# Reading a nanobody interface on DNA topoisomerase IV

The starting design is a 121-residue nanobody modelled against a Bacteroidota sequence annotated as DNA topoisomerase IV, possibly a single domain. Its CDR3 lies across the target's strands, while CDR1 and CDR2 meet a neighbouring acidic loop.

Target: MKQSIKLLIATIIIGIFSSWTNKTTNECHILHKGTFKYGDSETEIIVKIKGKKHTEYHNDKKYVIESKLEWVNDCEYNMTMKKVTIPDFPYGPGDVMNVKIKRVEGKEIYYTSTVKGQSWNGKLIKIG

Starting nanobody: QVQLVESGGGLVQPGGSLRLSCAASGIISRIEIMGWYRQAPGKQRELVARSTRGGSTEYADSVKGRFTISRDNDKSTVYLQMNSLKPEDTAVYYCNIHYLRSELFPPVTSWGQGTQVTVSS

Here is the predicted structure of the unmutated complex.
Amino acid sequence: MKQSIKLLIATIIIGIFSSWTNKTTNECHILHKGTFKYGDSETEIIVKIKGKKHTEYHNDKKYVIESKLEWVNDCEYNMTMKKVTIPDFPYGPGDVMNVKIKRVEGKEIYYTSTVKGQSWNGKLIKIG
Amino acid sequence: QVQLVESGGGLVQPGGSLRLSCAASGIISRIEIMGWYRQAPGKQRELVARSTRGGSTEYADSVKGRFTISRDNDKSTVYLQMNSLKPEDTAVYYCNIHYLRSELFPPVTSWGQGTQVTVSS
């Protein structure tokens, strides 16, 4: 009787935690792989995420930002810039950006990025 | 780099009109704010008018009802229509933009070289 009650309590607690974790993880996984564009860009900028690689293409692939991507949790990653070919870009190899997903609405991913103590809010749209 | 090309300044009599323009070009993802500032000799640079991408506008109190800011987003160009000009409007007028080069990063600011507006009889 005492041992059966302890097992029931432990099972309930585990189930509650699993439910919370699964719900949050499912929404953010949209950003873990694929092809994206920025929601309000006046020029076509393409973002590709595959494995630990984050690549941002500008001006029909004329310029690139390549970064190593490390997920902190399902909704947050750090990216370390490895290559930047945009002229006079104020960030370059070794700089680290943190990105937190704030919400997901269909194919739209709202995020906060932080680099060198400055934060910026934006939107990505999954297109493939 | 971003380039700002300003035009439309000059000499005008009190009560006259001028239209300033400023065209932006370069590696730009999105322009958030376009605007005009002015600086008279011996004074600090002050906001004249600015327009957000969404169409919100802000004017200095001294120019409300006389000046109108507008944007042509297709040409990345901002205009300042200046009517009923007064001698106290005499200044160097500067174009200013806040823009994104990559939308993961904070906006950056760029300034024009300035165009002289002189209002005298």

Numbering is sequential along each chain, with no antibody scheme. In CDR3, Leu104 and Phe105 rest among the target's methionines and aromatic rings, and Leu100 and Pro107 lie against its Trp120. The binder's Ser29, Arg30 and Arg53 face the target's Asp40, Ser41 and Glu42.

Nothing here is measured in a lab: structures and outcomes alike are computed. Each step is compared with the parent sequence, the best design up to that point.

## The acidic loop and Trp120

The first step examines Arg30→Gly, at a CDR1 residue that lies against the target's Asp40 and Glu42. Predicted binding is diminished, and no reliable pose emerges. Glycine removes a positive charge beside acidic residues and loosens the backbone, either of which could matter.

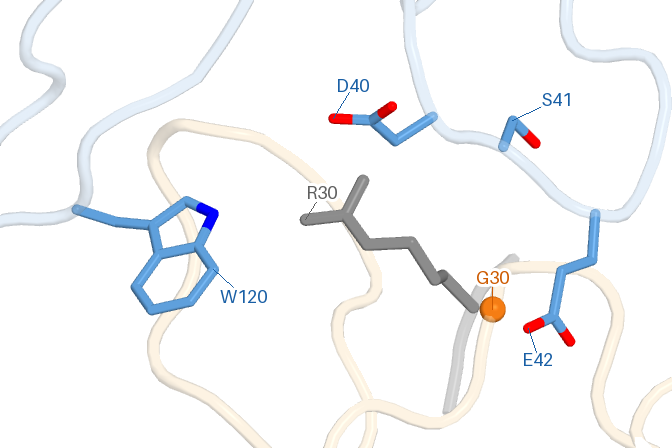
Arg30→Gly laid onto the parent's pose near Asp40 and Glu42, with the old side chain gray, the new one orange and target residues blue. These views use one predicted model apiece and draw its polar contacts as dashes; the text goes by what most predictions agree on, which may be fewer bonds.

Arg30→Phe comes paired with Arg53→Thr in CDR2, where the arginine forms a salt bridge with the target's Glu42 and a hydrogen bond to the Asp40 backbone. With these swaps, the binder is predicted to hold the target far less firmly, and its placement is uncertain. Stripping positive charge from beside the acidic loop is a likely cause, though neither swap can be blamed alone.

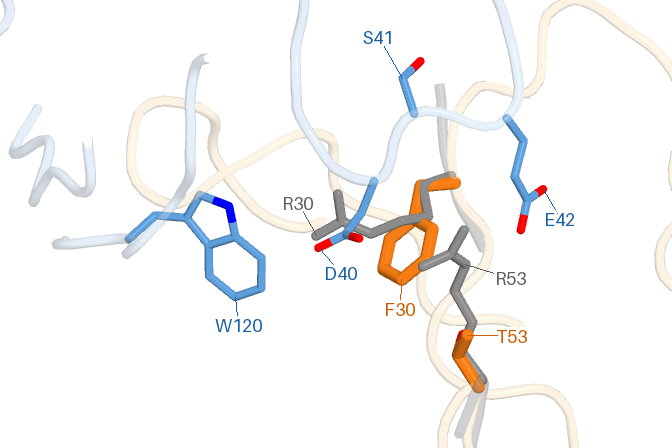
Arg30→Phe and Arg53→Thr laid onto the parent's pose near Asp40, Ser41 and Glu42.

Pro107→Trp replaces a CDR3 ring resting on the target's Trp120. In this binder, the swap reduces predicted binding and leaves no dependable pose. Tryptophan may be too bulky here, or the loop may need proline's rigidity.

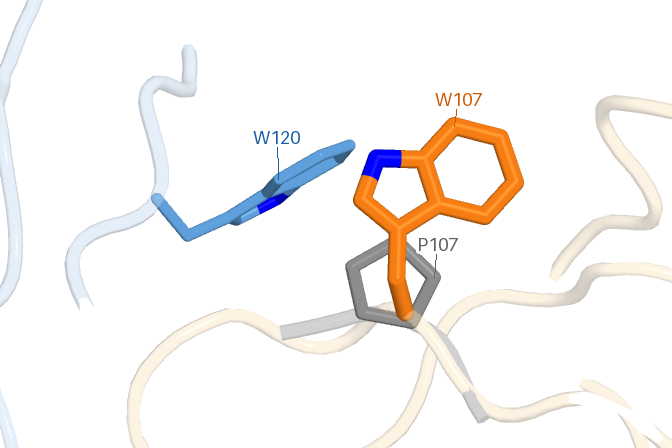
Pro107→Trp laid onto the parent's pose beside Trp120.

Next, Ser29→Tyr and Leu100→Arg are examined together. Ser29 hydrogen-bonds to the target's Ser41 and pairs backbones with Glu42, while Leu100 leans on Trp120. Predicted binding is greatly diminished, with no trustworthy pose. Crowding at the acidic loop and a lost hydrophobic contact are both plausible, and the pair cannot separate them.

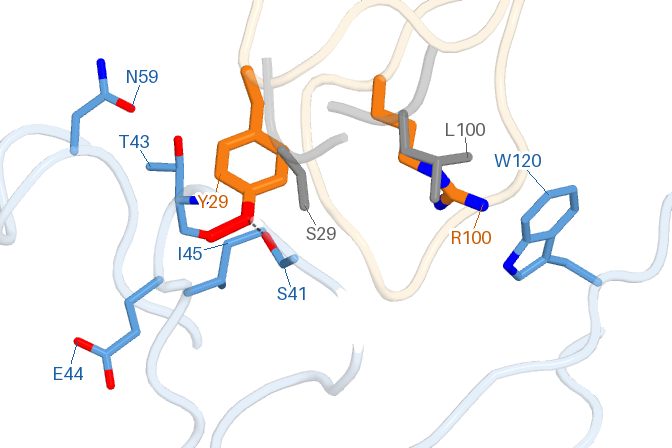
Ser29→Tyr and Leu100→Arg with the target's Ser41, Thr43, Ile45 and Trp120.

## CDR1 and the tip of CDR3

Ile28→Leu changes a CDR1 residue whose backbone hydrogen-bonds to the target's Thr43. With leucine, the binder is expected to hold the target about as firmly, so the parent sequence stays. Leu28 only grazes Glu42 and Thr43, which suggests that the hydrogen bond is dispensable.

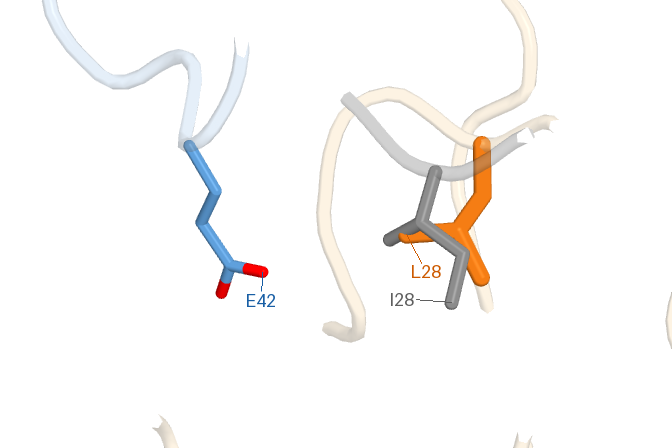
Ile28→Leu near the target's Glu42.

Ile28→Val shortens the same side chain by one carbon. This leaves predicted binding essentially unaltered and is not carried forward. The backbone bond to Thr43 persists, and valine seems an adequate hydrophobic substitute.

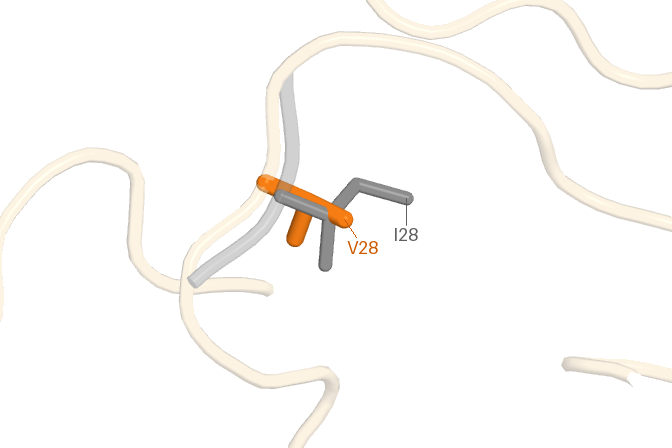
Ile28→Val, with no target residue close enough to be drawn.

Here Arg53→Glu and Glu103→Leu are examined. Arg53 is the salt-bridge partner of the target's Glu42. Glu103, in CDR3, touches Tyr38, hydrogen-bonds to the Ser41 backbone and uses its own backbone to bond with Tyr111 and Trp120. Predicted binding is sharply diminished, and the pose is unresolved. A glutamate facing Asp40 and Glu42 should be repelled, but the leucine may contribute too.

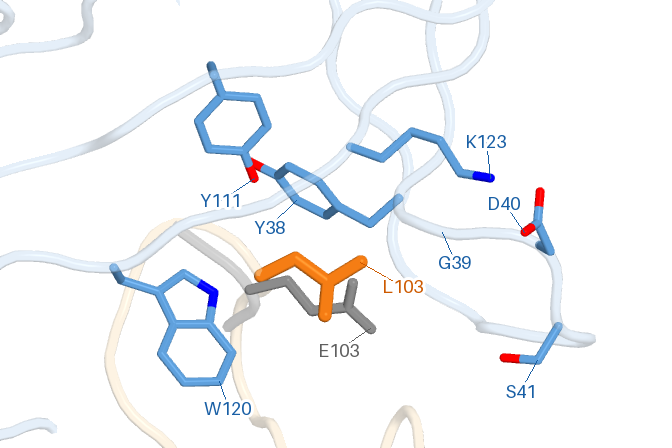
Glu103→Leu with the target's Tyr38, Ser41, Tyr111 and Trp120.

Leu104→Pro alters the CDR3 residue nestled among the target's Tyr38, Met79, Met97 and Tyr111, with a backbone bond to Ser113. With proline, the modelled hold is about as firm, and the parent sequence stays. Pro104 keeps these contacts except Met79. Nearby, the binder's Phe105 reaches Ile65, while its Glu103 loses the Tyr111 bond and approaches the like-charged Asp40. Small gains and losses may cancel.

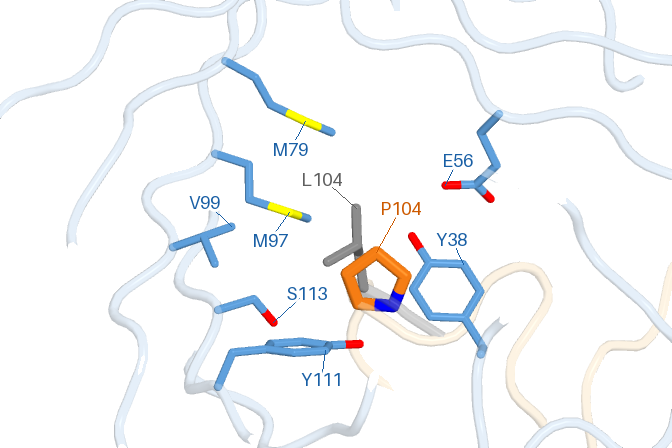
Leu104→Pro among the target's Tyr38, Met79, Met97 and Tyr111.

Ile28→Ser puts a small polar side chain on the residue whose backbone meets the target's Thr43. In this binder, it greatly reduces predicted binding, and no convincing pose is found. Since leucine and valine are tolerated, a hydrophobic side chain here probably supports the shape of CDR1.

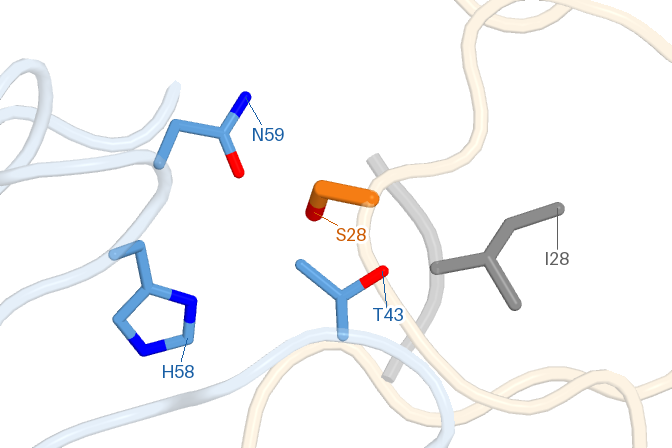
Ile28→Ser near the target's Thr43, His58 and Asn59.

Arg30→Asn is examined at the contact with the target's Asp40 and Glu42. Predicted binding is diminished, and the binder cannot be placed with confidence. Asparagine can hydrogen-bond but, like glycine, lacks arginine's reach and charge, which this loop appears to favor.

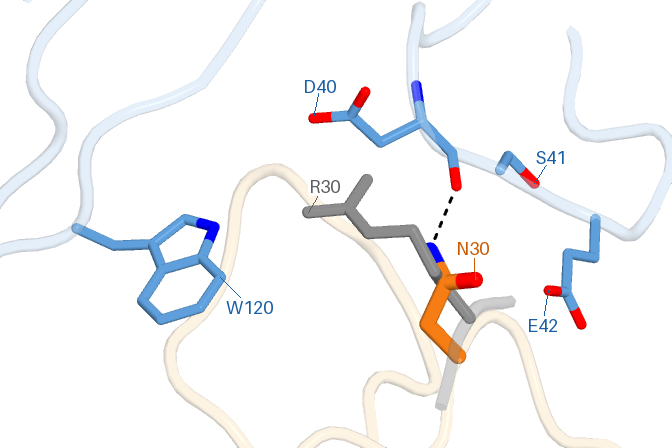
Arg30→Asn near the target's Asp40, Ser41 and Glu42.

## Position 103 and the surrounding loops

Glu103→Pro removes the side chain that touches the target's Tyr38 and bonds to Ser41. With this swap, the binder is predicted to hold the target more firmly, and the variant becomes the parent sequence. Pro103 sits against Tyr38 and Ile45 and retains the backbone bonds to Tyr111 and Trp120. The binder's Arg30 gains a bond to the Asp40 backbone, its Glu32 meets Trp120 and its Pro106 meets Gln118, while Ile28 lets go of Thr43. Proline may stiffen CDR3 in a useful shape, and it removes a negative charge near the acidic loop.

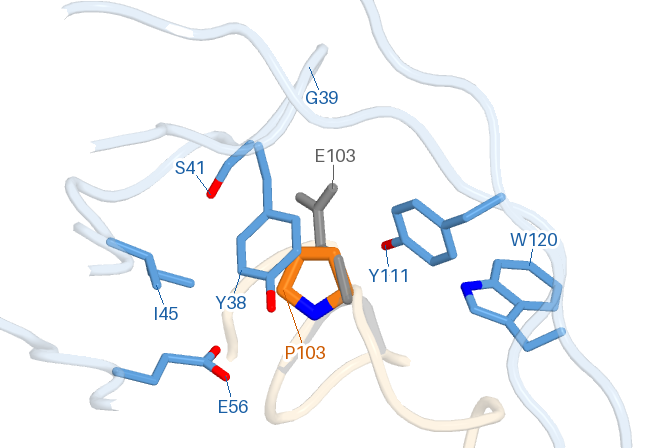
Glu103→Pro with the target's Tyr38, Ile45, Tyr111 and Trp120.

Ile33→Ala in CDR1 and His98→Glu in CDR3 change residues with no steady target contact. Together they boost predicted binding, and both enter the parent sequence. Neither new residue settles against the target, and the binder loses Ser29's bond to Ser41 and Arg53's packing on Glu42. The contacts do not explain the gain, and neither swap can be credited alone.

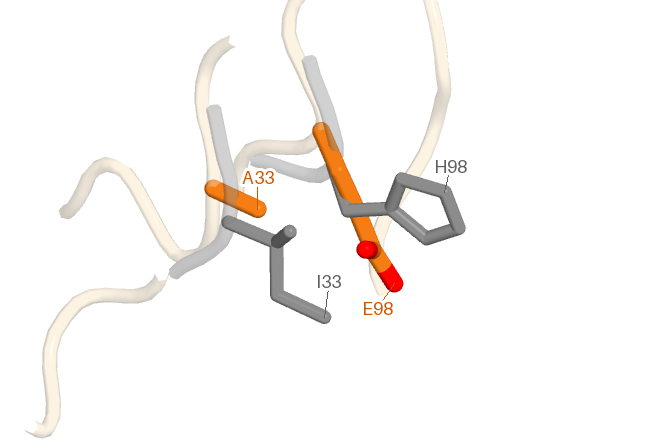
Ile33→Ala and His98→Glu, with no target residue close enough to be drawn.

Here the reversal Pro103→Glu is examined, replacing the ring that touches the target's Tyr38 and Ile45. Predicted binding is about unaffected, so proline stays. Glutamate recovers its contacts with Ser41, as does the binder's Ser29, and the backbone bonds to Tyr111 and Trp120 remain. Proline's earlier advantage therefore seems to depend on the surrounding sequence.

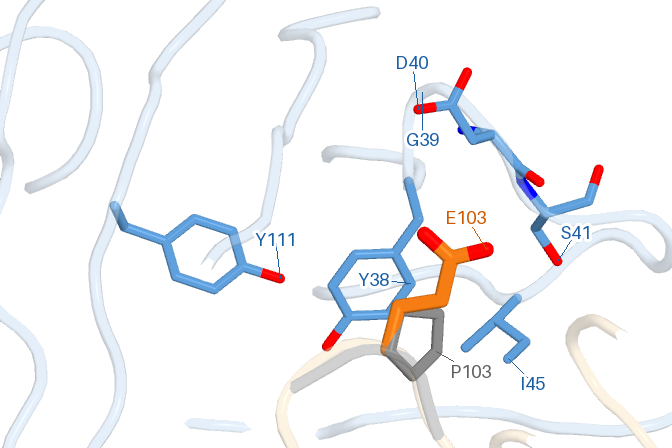
Pro103→Glu with the target's Tyr38, Ser41, Ile45 and Tyr111.

Arg30→Asn returns in this newer parent sequence, where the arginine lies against the target's Asp40 and Glu42 and forms a salt bridge with Asp40. With asparagine, the predicted hold is far weaker. Asn30 sits by Tyr38 and Gly39 instead. The binder's Ser29 loses its backbone pairing with Glu42, Ile27 leaves Ile86 and Glu32 leaves Trp120. New contacts with Ile45, Tyr38 and Val115 do not compensate, suggesting that arginine anchors CDR1 to the acidic loop.

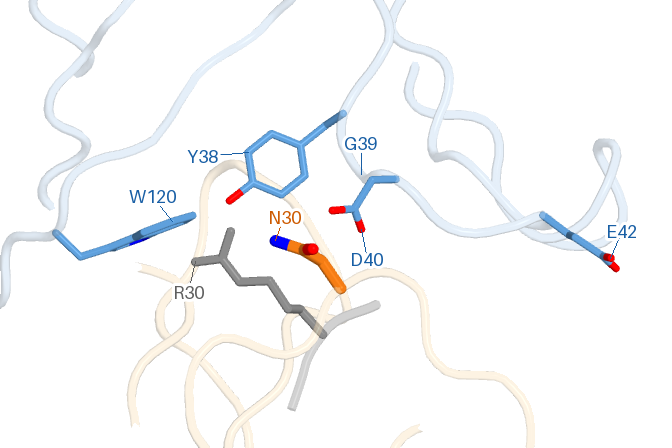
Arg30→Asn with the target's Tyr38, Gly39, Asp40 and Glu42.

## CDR3 along the hydrophobic face

Arg101→Ile replaces a residue that touches the target's Phe89 and hydrogen-bonds to the backbone of Pro87 and Asp88. In this binder, the swap boosts predicted binding and joins the parent sequence. Ile101 gives up those bonds and nestles against Ile86 and Phe89, while the binder's Pro103 loses touch with Ile45. A compact hydrophobic side chain probably suits this nonpolar patch better than a flexible, charged one.

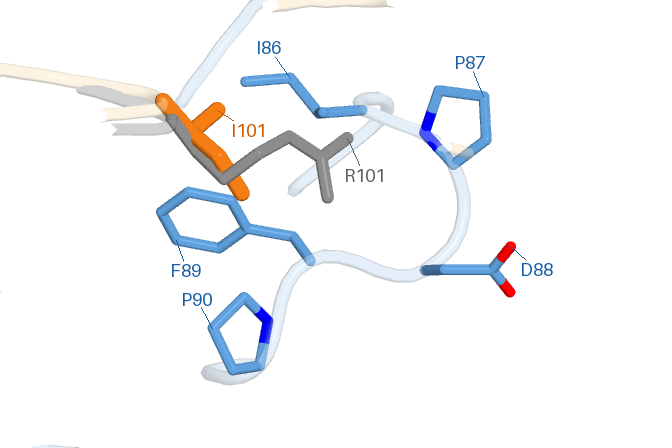
Arg101→Ile beside the target's loop from Ile86 to Pro90.

Pro103→Val is examined where proline rests on the target's Tyr38, with backbone bonds to Tyr111 and Trp120. Predicted binding is greatly diminished. Val103 keeps those contacts and adds Ile45, Val47 and Glu56, but the pose shifts. Although CDR3 gains further contacts, the binder's Arg30 leaves Asp40 and Glu42, and Ser29 loses its backbone pairing. Valine's branched shape may reseat CDR3 at the expense of CDR1, a cost that proline and glutamate avoid.

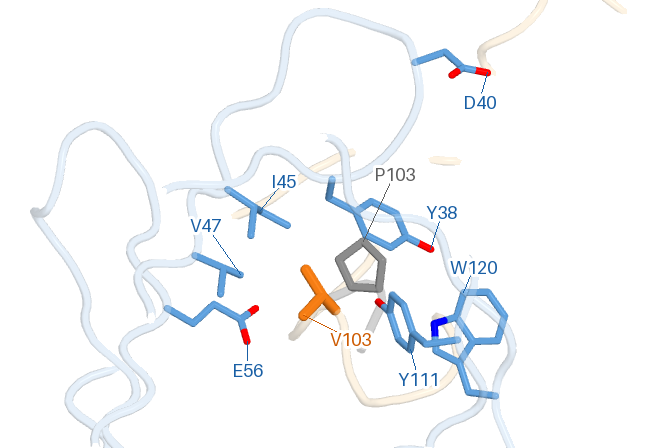
Pro103→Val with the target's Tyr38, Ile45, Val47 and Glu56.

Phe105→Tyr adds a hydroxyl to the ring lying among the target's Met81, Phe89, Tyr91 and Met97. With tyrosine, the binder is expected to hold about as firmly, and phenylalanine stays. The ring keeps the same partners, though the binder's Pro103 loses its bond to Trp120. The pocket seems to accept the hydroxyl without rewarding it.

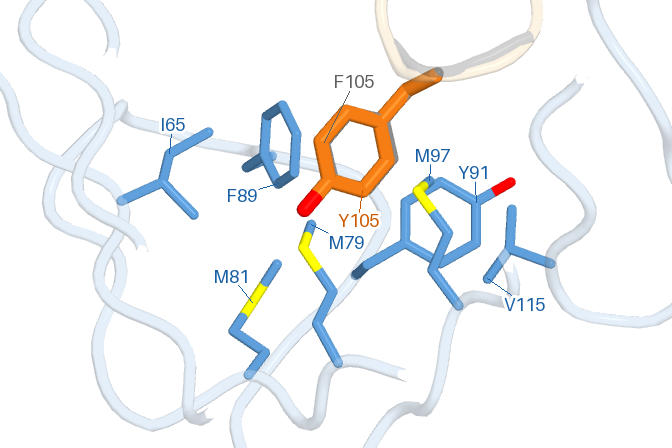
Phe105→Tyr among the target's Met81, Phe89, Tyr91 and Met97.

Leu100→Ile moves the branch point of a side chain that leans on the target's Trp120. In this binder, it reduces predicted binding and is not kept. Ile100 still touches Trp120, but the binder's Glu32 no longer does. Branching next to the backbone may disturb how the two loops fit around the tryptophan.

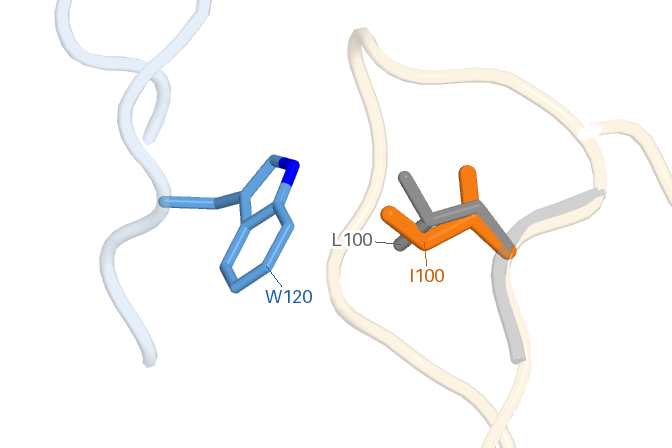
Leu100→Ile beside the target's Trp120.

## The interface as a whole

The best design carries Ile33→Ala, His98→Glu, Arg101→Ile and Glu103→Pro. Its predicted binding is far better than that of the start, though confidence in the modelled interface is only moderate.

Final nanobody: QVQLVESGGGLVQPGGSLRLSCAASGIISRIEAMGWYRQAPGKQRELVARSTRGGSTEYADSVKGRFTISRDNDKSTVYLQMNSLKPEDTAVYYCNIEYLISPLFPPVTSWGQGTQVTVSS

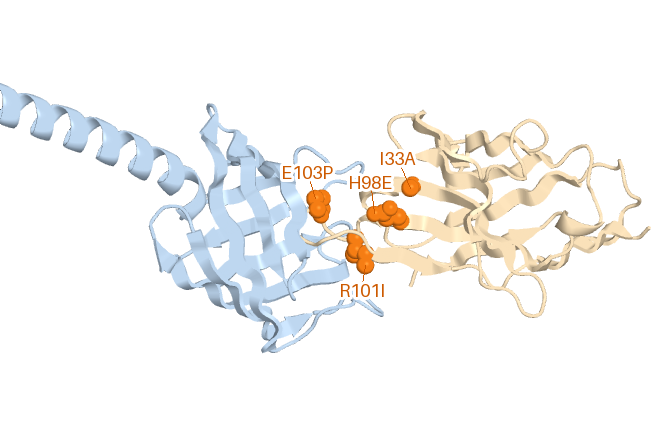
The final complex, with the target pale blue, the binder pale orange and side chains that differ from the start as orange spheres.

The predictions favor a largely hydrophobic CDR3 on the target's strands. Binder position 101 prefers isoleucine to arginine against Ile86 and Phe89. Position 104 accepts leucine or proline by Tyr38, Met97 and Tyr111, and position 105 accepts either phenylalanine or tyrosine by Met81, Phe89 and Tyr91. Proline or glutamate at 103 presents the backbone to Tyr111 and Trp120, while the binder's Ser102 hydrogen-bonds to Glu56. Around the target's Trp120, the binder's Leu100 and Pro107 are favored, with Glu32 alongside. Ala33 and Glu98 help as a pair, for reasons that remain unclear.

At the acidic loop, the predictions favor arginine at binder position 30, backbone pairing between Ser29 and the target's Glu42, and a hydrophobic side chain at 28. They disfavor replacing Arg30 with glycine or asparagine, and placing serine at 28, isoleucine at 100, valine at 103 or tryptophan at 107. Paired swaps that remove Arg53 also fare badly, though it is never changed alone and makes no steady contact in the final model. Extra CDR3 contacts appear to be a poor trade when they pull CDR1 off the acidic loop.